# Shaping an antibody against a Thoeris anti-defense 2-like protein

The target is a Thoeris anti-defense 2-like domain-containing protein from Bacilli, possibly just one domain of it. Its binding site consists mostly of loops, with some strand and a little helix.

Target sequence: MNIAEAARISKKTQKGITRKSWTPKGPTILPTNTKSGCIVELYRLHDSLTPRWQPSADDLLADDWEPVGYLDKRD

Starting antibody Fv: VH: QVQLVQSGAEVKKPGASVKVSCKASGYTSTYSLTEWVRQAPRQGLEWMGEINHRRGSTRLNQKFKDRVTMTRDTSTSTVYMELSSLRSEDTAVYYCARRDLDYDDEYWGQGTLVTVSS VL: DIVMTQTPLSLSVTPGQPASISCRSSQSLENKYVPTLLYWYLHKPGQPPQLLIYEVSNRYSGVPDRFSGSGSGTDFTLKISRVEAEDVGVYYCMQSTLPPHTFGGGTKVEIK

This is the structural model for those sequences.
Amino acid sequence: MNIAEAARISKKTQKGITRKSWTPKGPTILPTNTKSGCIVELYRLHDSLTPRWQPSADDLLADDWEPVGYLDKRD
Amino acid sequence: QVQLVQSGAEVKKPGASVKVSCKASGYTSTYSLTEWVRQAPRQGLEWMGEINHRRGSTRLNQKFKDRVTMTRDTSTSTVYMELSSLRSEDTAVYYCARRDLDYDDEYWGQGTLVTVSS
Amino acid sequence: DIVMTQTPLSLSVTPGQPASISCRSSQSLENKYVPTLLYWYLHKPGQPPQLLIYEVSNRYSGVPDRFSGSGSGTDFTLKISRVEAEDVGVYYCMQSTLPPHTFGGGTKVEIK
Repeated sequence: MNIAEAARISKKTQKGITRKSWTPKGPTILPTNTKSGCIVELYRLHDSLTPRWQPSADDLLADDWEPVGYLDKRD
Repeated sequence: QVQLVQSGAEVKKPGASVKVSCKASGYTSTYSLTEWVRQAPRQGLEWMGEINHRRGSTRLNQKFKDRVTMTRDTSTSTVYMELSSLRSEDTAVYYCARRDLDYDDEYWGQGTLVTVSS
Repeated sequence: DIVMTQTPLSLSVTPGQPASISCRSSQSLENKYVPTLLYWYLHKPGQPPQLLIYEVSNRYSGVPDRFSGSGSGTDFTLKISRVEAEDVGVYYCMQSTLPPHTFGGGTKVEIK
């Protein structure tokens, strides 16, 4: 799905989004309306939160976006 | 105004454990982390780890991973750091630092002196 | 672990004169997903550390404009355009790009 579709699902489920091409090691993005904008959970920094995701034009135009279902599973 | 208040100074013997609390007042945030940083006498700053408030998940410095535990109580806005199997080298001032991603803010506790001596 | 090397180890400055502190990382702090996660702190005796600069060059709220940060890759600089008595303390750079987060060894700034 495109980024807007994935982000709409993410806001309803309170889960992040990722790109299929980023699997298995890539980051999860949390769309927010906070001062941090879109928050990044870097795969190598798993369970950390980093503000201000830097999307590329390719990221914005991609059709391989998907919601992620594990954001709170480690509690 | 947000304030972080840490528990008081502690004197411990080698092999004991210490649990330091860090309570936030006036704080309402969705996306926040608490980090723990210590400073031994005449030494620099050393990162011990962090806890994600919403998830309760932690990232610990491997130097301390076997000895450090971090927890939070969301109902009281309090984070805890427990360091076990204390050594004289663990004598330090322990700071909590809270990063509030909602507002792009950072707050520090006043520090807690932990002294480990026989 | 990423090693952060600060120079000089200490600095004695005449009030009103500039100061410059260098921080070098053992590997690049660049990340394609986020800004460069390089921070500067001031630690005064009897106080907690205070954030001065976040993400290389952004002044934290309430930090005077005499403080500025710059750099990229592995090389970063904190500048104080005119040192004041309240600027005395130990300055640390810190990276959070890769765990564990690591601080530089510190630079002590004194007034002479």

Numbering runs sequentially along each chain. Antibody residues are marked heavy or light, and all others belong to the target. Every structure and binding effect here is inferred by computation, not observed.

## Heavy L101Y + light Y33R + light P35L

Problem: Heavy Leu101 rests on target Ile39, Leu49 and Pro51. Light Tyr33 meets Trp22, Pro27, Leu42 and Gln54, and light Pro35 meets Arg52 and Gln54. What happens when all three change?

Solution: Predicted affinity falls sharply, so the starting design remains the current lead. No reliable bound arrangement emerges, leaving the cause open.

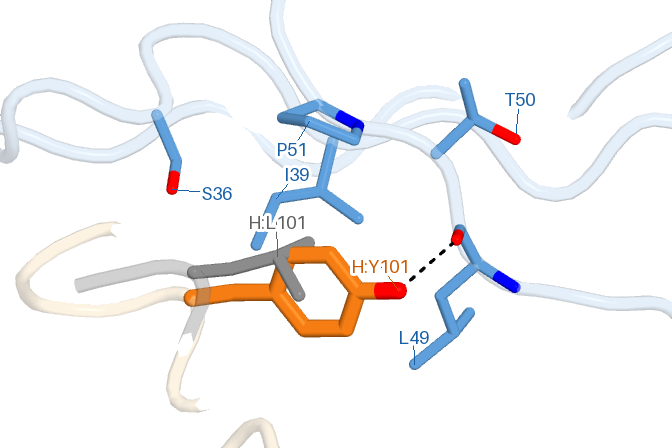
Heavy L101Y, old side chain gray and new orange, with target Ile39, Leu49 and Pro51 in blue. Here and below, any dashes link polar atoms that lie close in one sampled model; the text follows the consensus of the predictions, so the two can differ.

## Heavy G56N + heavy L101V + light L37Y

Problem: Heavy Gly56 has no lasting contact, heavy Leu101 covers the Ile39 patch, and light Leu37 touches Thr50. How does this combination fare?

Solution: The modelled interaction is about as strong, and the lead stays. Heavy Val101 still covers the patch, and light Tyr37 hydrogen-bonds to Thr50 and Pro51. Light Tyr33 leaves Trp22 and Pro27, perhaps offsetting the gains.

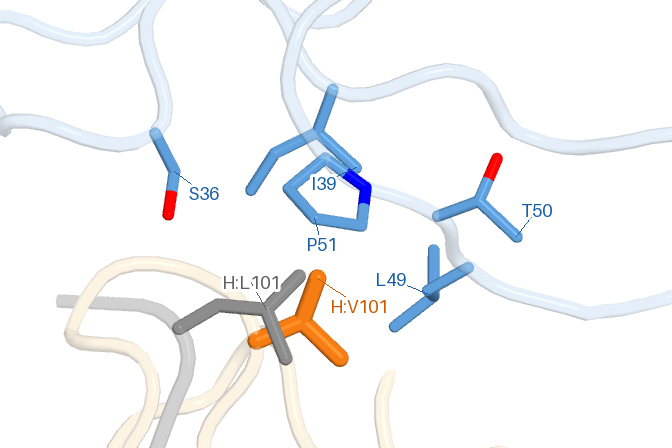
Heavy L101V beside target Ile39, Leu49 and Pro51.

## Heavy Y103D

Problem: Heavy Tyr103 only grazes target Lys35. What does a negative charge do here?

Solution: Predicted affinity holds level, and the swap is dropped. The aspartate also just grazes Lys35, probably too loosely for a salt bridge.

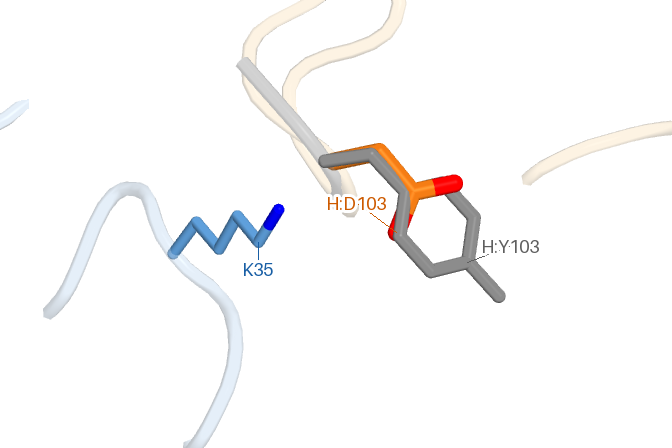
Heavy Y103D near target Lys35.

## Heavy L33M

Problem: Heavy Leu33 leans on target Leu49. Does a longer, unbranched side chain matter?

Solution: The modelled interaction gets stronger, making this the current lead. Heavy Met33 reaches both Ser48 and Leu49, and heavy Asn52 gains a hydrogen bond to the Asp47 backbone. Methionine's flexibility may let it follow this loop more closely.

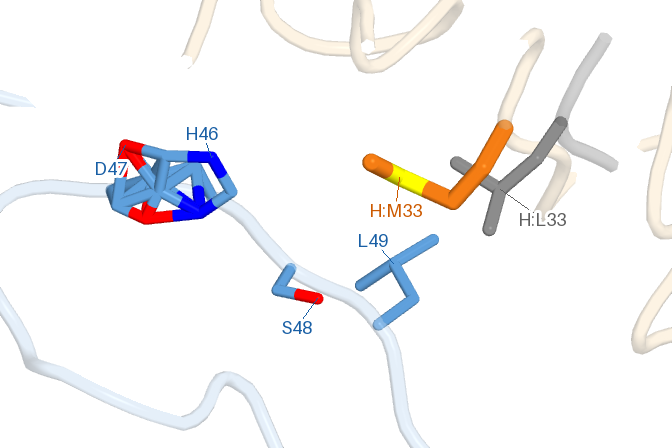
Heavy L33M with target Ser48 and Leu49.

## Heavy N52H + heavy R55N

Problem: Heavy Asn52 bonds to Asp47 and touches Leu49. Heavy Arg55 now pairs with Glu41 but lies near the like-charged Arg74. What follows from replacing both?

Solution: Predicted affinity falls, and neither swap is kept. The Asp47 bond and Glu41 salt bridge vanish, and heavy Met33 slips off Ser48. A looser hold on that loop may be responsible.

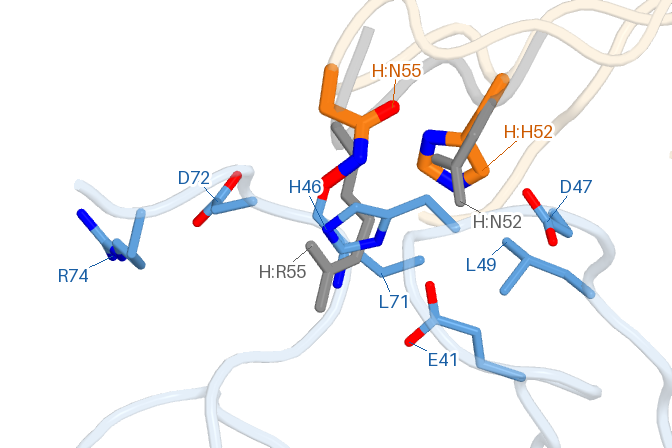
Heavy N52H + heavy R55N near target Glu41, Asp47 and Leu49.

## Heavy M33T + heavy N52L + heavy R55N

Problem: Heavy Met33 covers Ser48 and Leu49, heavy Asn52 bonds to Asp47, and heavy Arg55 pairs with Glu41. Which way does this step go?

Solution: The modelled interaction gets much weaker, so the lead stands. Heavy Thr33 and heavy Asn55 make no persistent contact, and the heavy Leu52 side chain cannot hydrogen-bond. Threonine may be too short, though its share is not isolated.

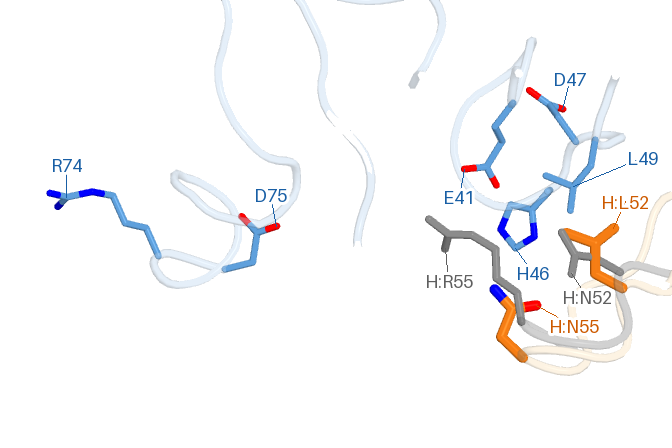
Heavy N52L + heavy R55N near target Glu41, Asp47 and Leu49.

## Heavy M33Y + heavy L101F

Problem: Heavy Met33 and heavy Leu101 both press against target Leu49. How do aromatic rings serve there?

Solution: A large fall in predicted affinity rules the pair out. Both rings touch Leu49, but their contacts with Ser48 and Thr50, respectively, are gone, as is heavy Tyr31's with Thr34. Rigid bulk may disturb the fit.

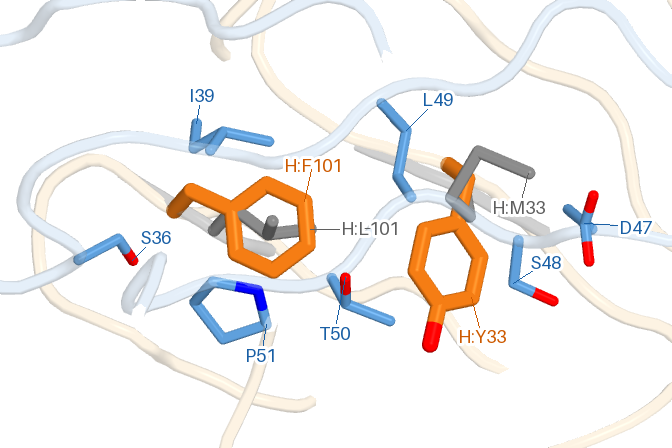
Heavy M33Y + heavy L101F around target Ile39, Ser48 and Leu49.

## Heavy N52G + light P35N

Problem: Heavy Asn52 engages Asp47 and Leu49, while light Pro35 lies against Arg52 and Gln54. What comes of removing one side chain and replacing the proline ring?

Solution: Predicted affinity rises, and both swaps enter the lead. Heavy Gly52 hardly meets the target, and light Asn35 keeps only Gln54. However, the heavy Arg55 backbone now bonds to Asp47, and light Tyr33 picks up Leu42. Either swap may free its loop to settle better.

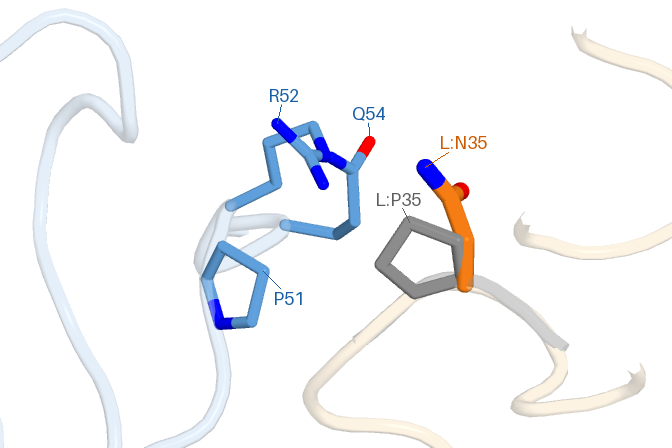
Light P35N beside target Arg52 and Gln54.

## Heavy R59W

Problem: Heavy Arg59 hydrogen-bonds to target Ser48. How does a broad ring compare?

Solution: The modelled interaction scarcely changes, and the lead keeps arginine. Tryptophan lies against Tyr43 and His46, apparently trading a hydrogen bond for packing of similar worth.

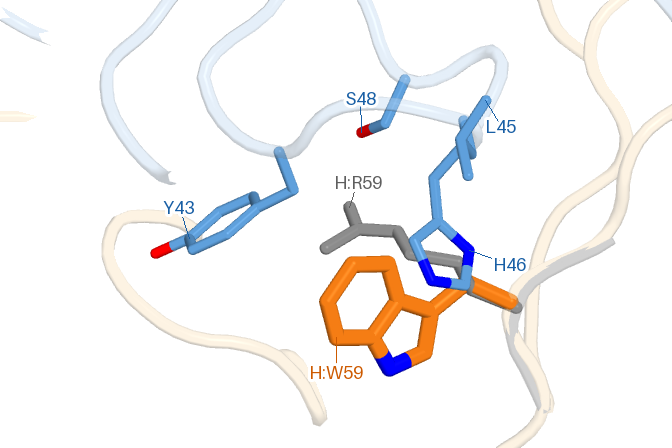
Heavy R59W with target Tyr43, His46 and Ser48.

## Heavy M33Q + heavy R59W + light T97I

Problem: Heavy Met33 touches Ser48 and Leu49, heavy Arg59 bonds to Ser48, and light Thr97 brushes Tyr43. What does the tryptophan swap do in this company?

Solution: The modelled interaction gets stronger, and all three are carried forward. Heavy Gln33 both touches Leu49 and hydrogen-bonds to its backbone. The light Ile97 backbone bonds to Tyr43, which heavy Trp59 also contacts. Since tryptophan alone is neutral, the gain likely needs one or both companions.

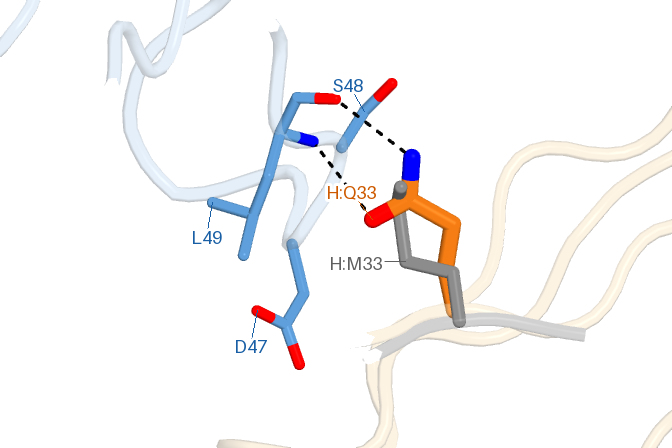
Heavy M33Q beside target Ser48 and Leu49.

## Heavy L101D

Problem: Heavy Leu101 bonds to Ser36 through its backbone and covers Ile39, Leu49, Thr50 and Pro51. What if a similarly sized acid takes its place?

Solution: Predicted affinity falls, so leucine stays. Aspartate adds hydrogen bonds around Thr34, Lys35 and Ser36 but abandons Leu49, Thr50 and Pro51. Those bonds probably cannot repay the lost hydrophobic packing and the cost of stripping water from a charge.

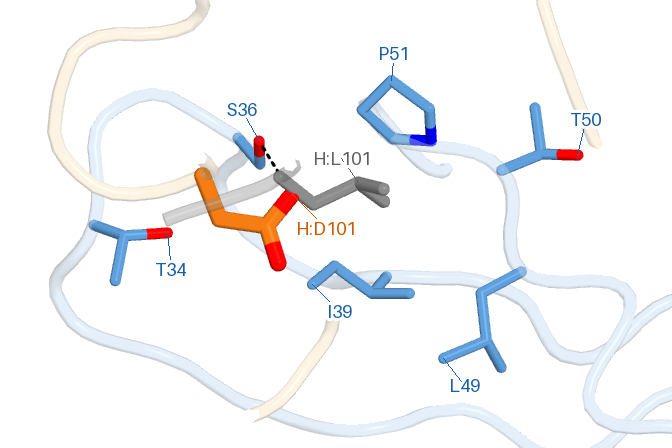
Heavy L101D among target Ser36, Ile39, Leu49 and Pro51.

## Heavy G56Y

Problem: Heavy Gly56 now bonds to target Asp47 through its backbone. Does adding a large side chain matter?

Solution: Predicted affinity stays about the same, and glycine remains. Tyrosine loses that bond but reaches Lys73, while heavy His53 and heavy Arg54 make new Asp47 contacts that may compensate.

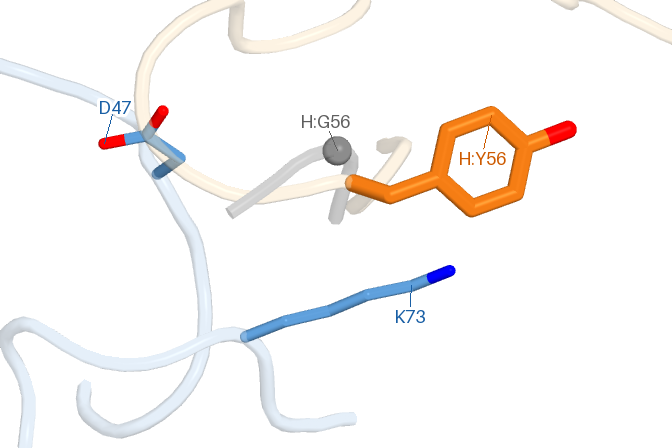
Heavy G56Y with target Asp47 and Lys73.

## Heavy Q33D + light I97M

Problem: Heavy Gln33 grips Leu49, and the light Ile97 backbone bonds to Tyr43. How do aspartate and methionine compare?

Solution: The modelled interaction gets weaker, and both are discarded. Light Met97 preserves its bond, whereas heavy Asp33 hardly reaches Leu49. The shorter, charged aspartate is therefore the likelier cause.

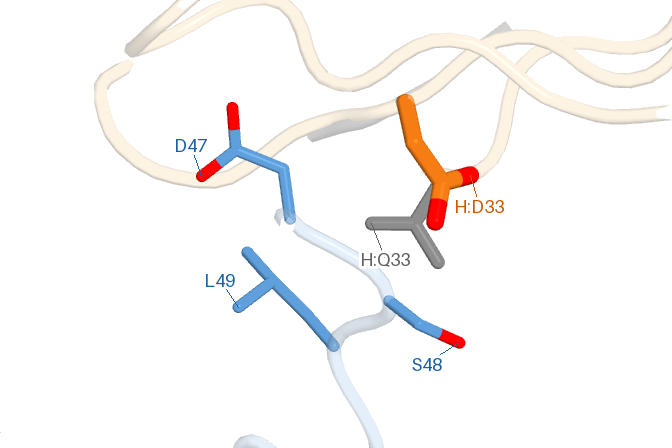
Heavy Q33D near target Asp47 and Leu49.

## Heavy Y31N + light N31Y + light L37S

Problem: Heavy Tyr31 spans Leu30, Thr32, Thr34, Ile39 and Leu49. Light Asn31 skims Leu42, and light Leu37 touches Thr50. What does redistributing their bulk do?

Solution: The lead survives, as predicted affinity falls. Light Tyr31 settles on Leu42, but heavy Asn31 keeps only Ile39 and light Ser37 nearly loses Thr50. The surface surrendered seems to outweigh the surface gained.

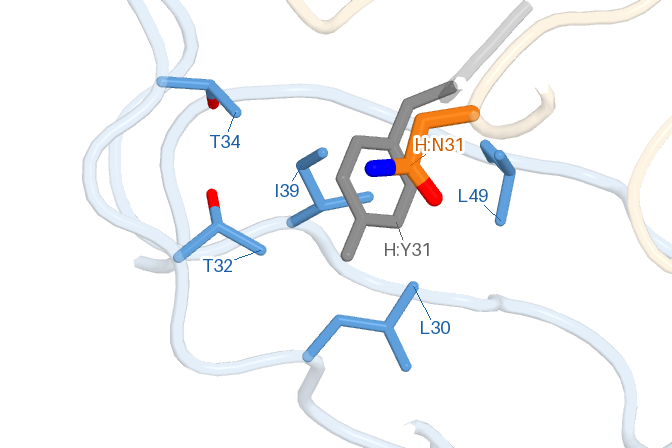
Heavy Y31N with target Leu30, Thr32, Thr34 and Ile39.

## Heavy R55H

Problem: Heavy Arg55 forms a salt bridge with Glu41 and also holds Asp47. What changes with histidine?

Solution: Predicted affinity is essentially unmoved, and arginine stays. Histidine loses the bridge but retains the packing and backbone bond with Asp47, suggesting that the bridge is dispensable.

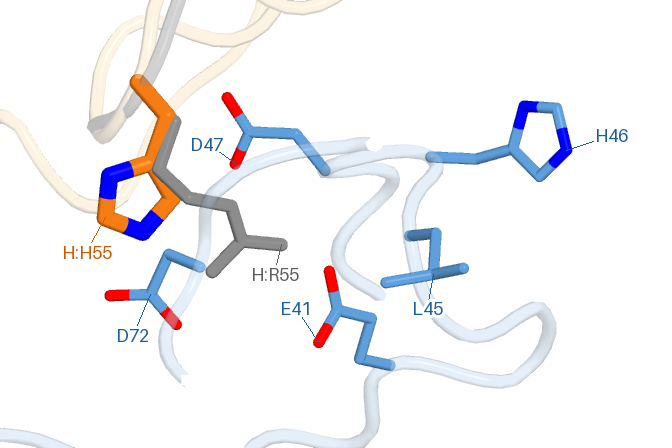
Heavy R55H near target Glu41 and Asp47.

## Heavy G56N + heavy L101Y + light N35S

Problem: Heavy Gly56 bonds to Asp47, heavy Leu101 covers the Ile39 patch, and light Asn35 touches Gln54. Where do these swaps take the design?

Solution: The modelled interaction gets weaker, leaving the lead in place. Heavy Tyr101 bonds to the Leu49 backbone but loses Ile39 and Thr50, while heavy Asn56 and light Ser35 only brush their partners. Any of these losses could contribute.

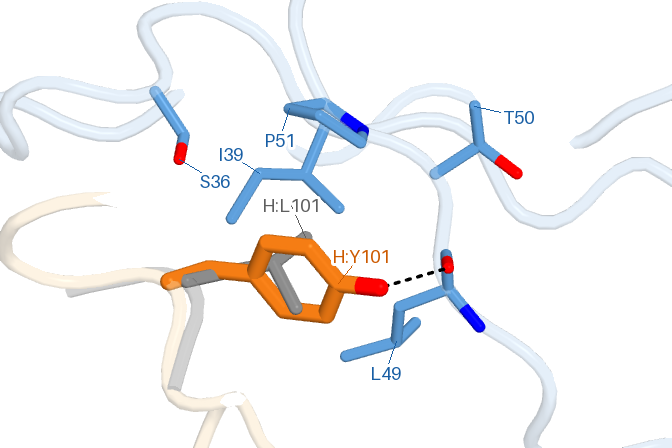
Heavy L101Y among target Ile39, Leu49 and Thr50.

## Heavy R55N + heavy L101Y + heavy D104Y

Problem: Heavy Arg55 pairs with Glu41, heavy Leu101 fills its patch, and heavy Asp104 touches Lys35 and pairs with Arg52. What results from changing them together?

Solution: Predicted affinity falls steeply, and nothing is kept. Both salt bridges disappear, heavy Tyr104 touches only Pro51, and heavy Tyr101 again misses Ile39. As the Glu41 bridge appears dispensable, the tyrosines are the likelier culprits.

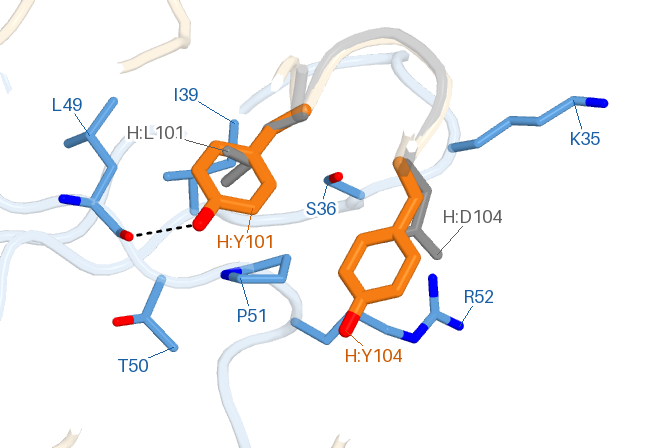
Heavy L101Y + heavy D104Y with target Lys35, Ile39, Pro51 and Arg52.

## The resulting design

The best design carries heavy L33Q + heavy N52G + heavy R59W + light P35N + light T97I. Its predicted affinity is far above that of the start, and its interface is modelled with confidence.

Final sequences: VH: QVQLVQSGAEVKKPGASVKVSCKASGYTSTYSQTEWVRQAPRQGLEWMGEIGHRRGSTWLNQKFKDRVTMTRDTSTSTVYMELSSLRSEDTAVYYCARRDLDYDDEYWGQGTLVTVSS VL: DIVMTQTPLSLSVTPGQPASISCRSSQSLENKYVNTLLYWYLHKPGQPPQLLIYEVSNRYSGVPDRFSGSGSGTDFTLKISRVEAEDVGVYYCMQSILPPHTFGGGTKVEIK

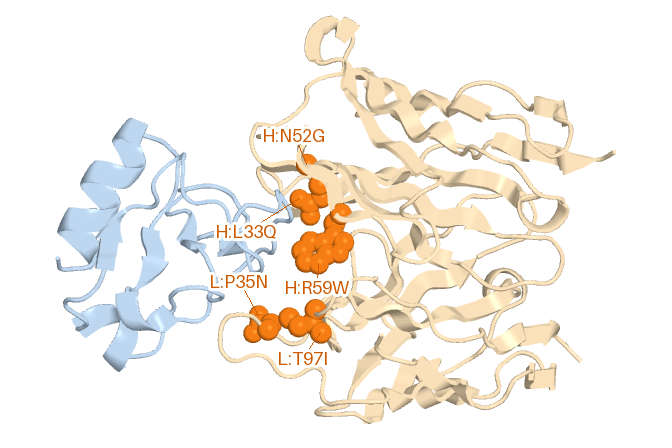
The final complex, target pale blue and binder pale orange, with changed side chains as orange spheres.

## What this target wants

The predictions favor close packing around target Ile39, Leu49 and Pro51. Heavy position 101 suits a compact aliphatic residue, leucine or perhaps valine, accompanied by the broad ring of heavy Tyr31. Heavy position 33 suits a long, flexible, uncharged side chain such as methionine or glutamine.

Around this core, the favored models hold target Asp47 through the backbone of heavy positions 54 to 56, possibly helped by heavy Gly52. Heavy Asp104 and light Glu55 offer negative charges to target Arg52, light Tyr33 covers Trp22 and Pro27, and heavy Trp59 and light Ile97 meet Tyr43. Heavy positions 55, 56, 59 and 103 each tolerate the single swap tried.

The predictions argue against aspartate at heavy 101. With less certainty, because the swaps come in groups, they also disfavor aromatic rings there, short or aromatic residues at heavy 33, shrinking heavy Tyr31, and removing the charge of heavy Asp104.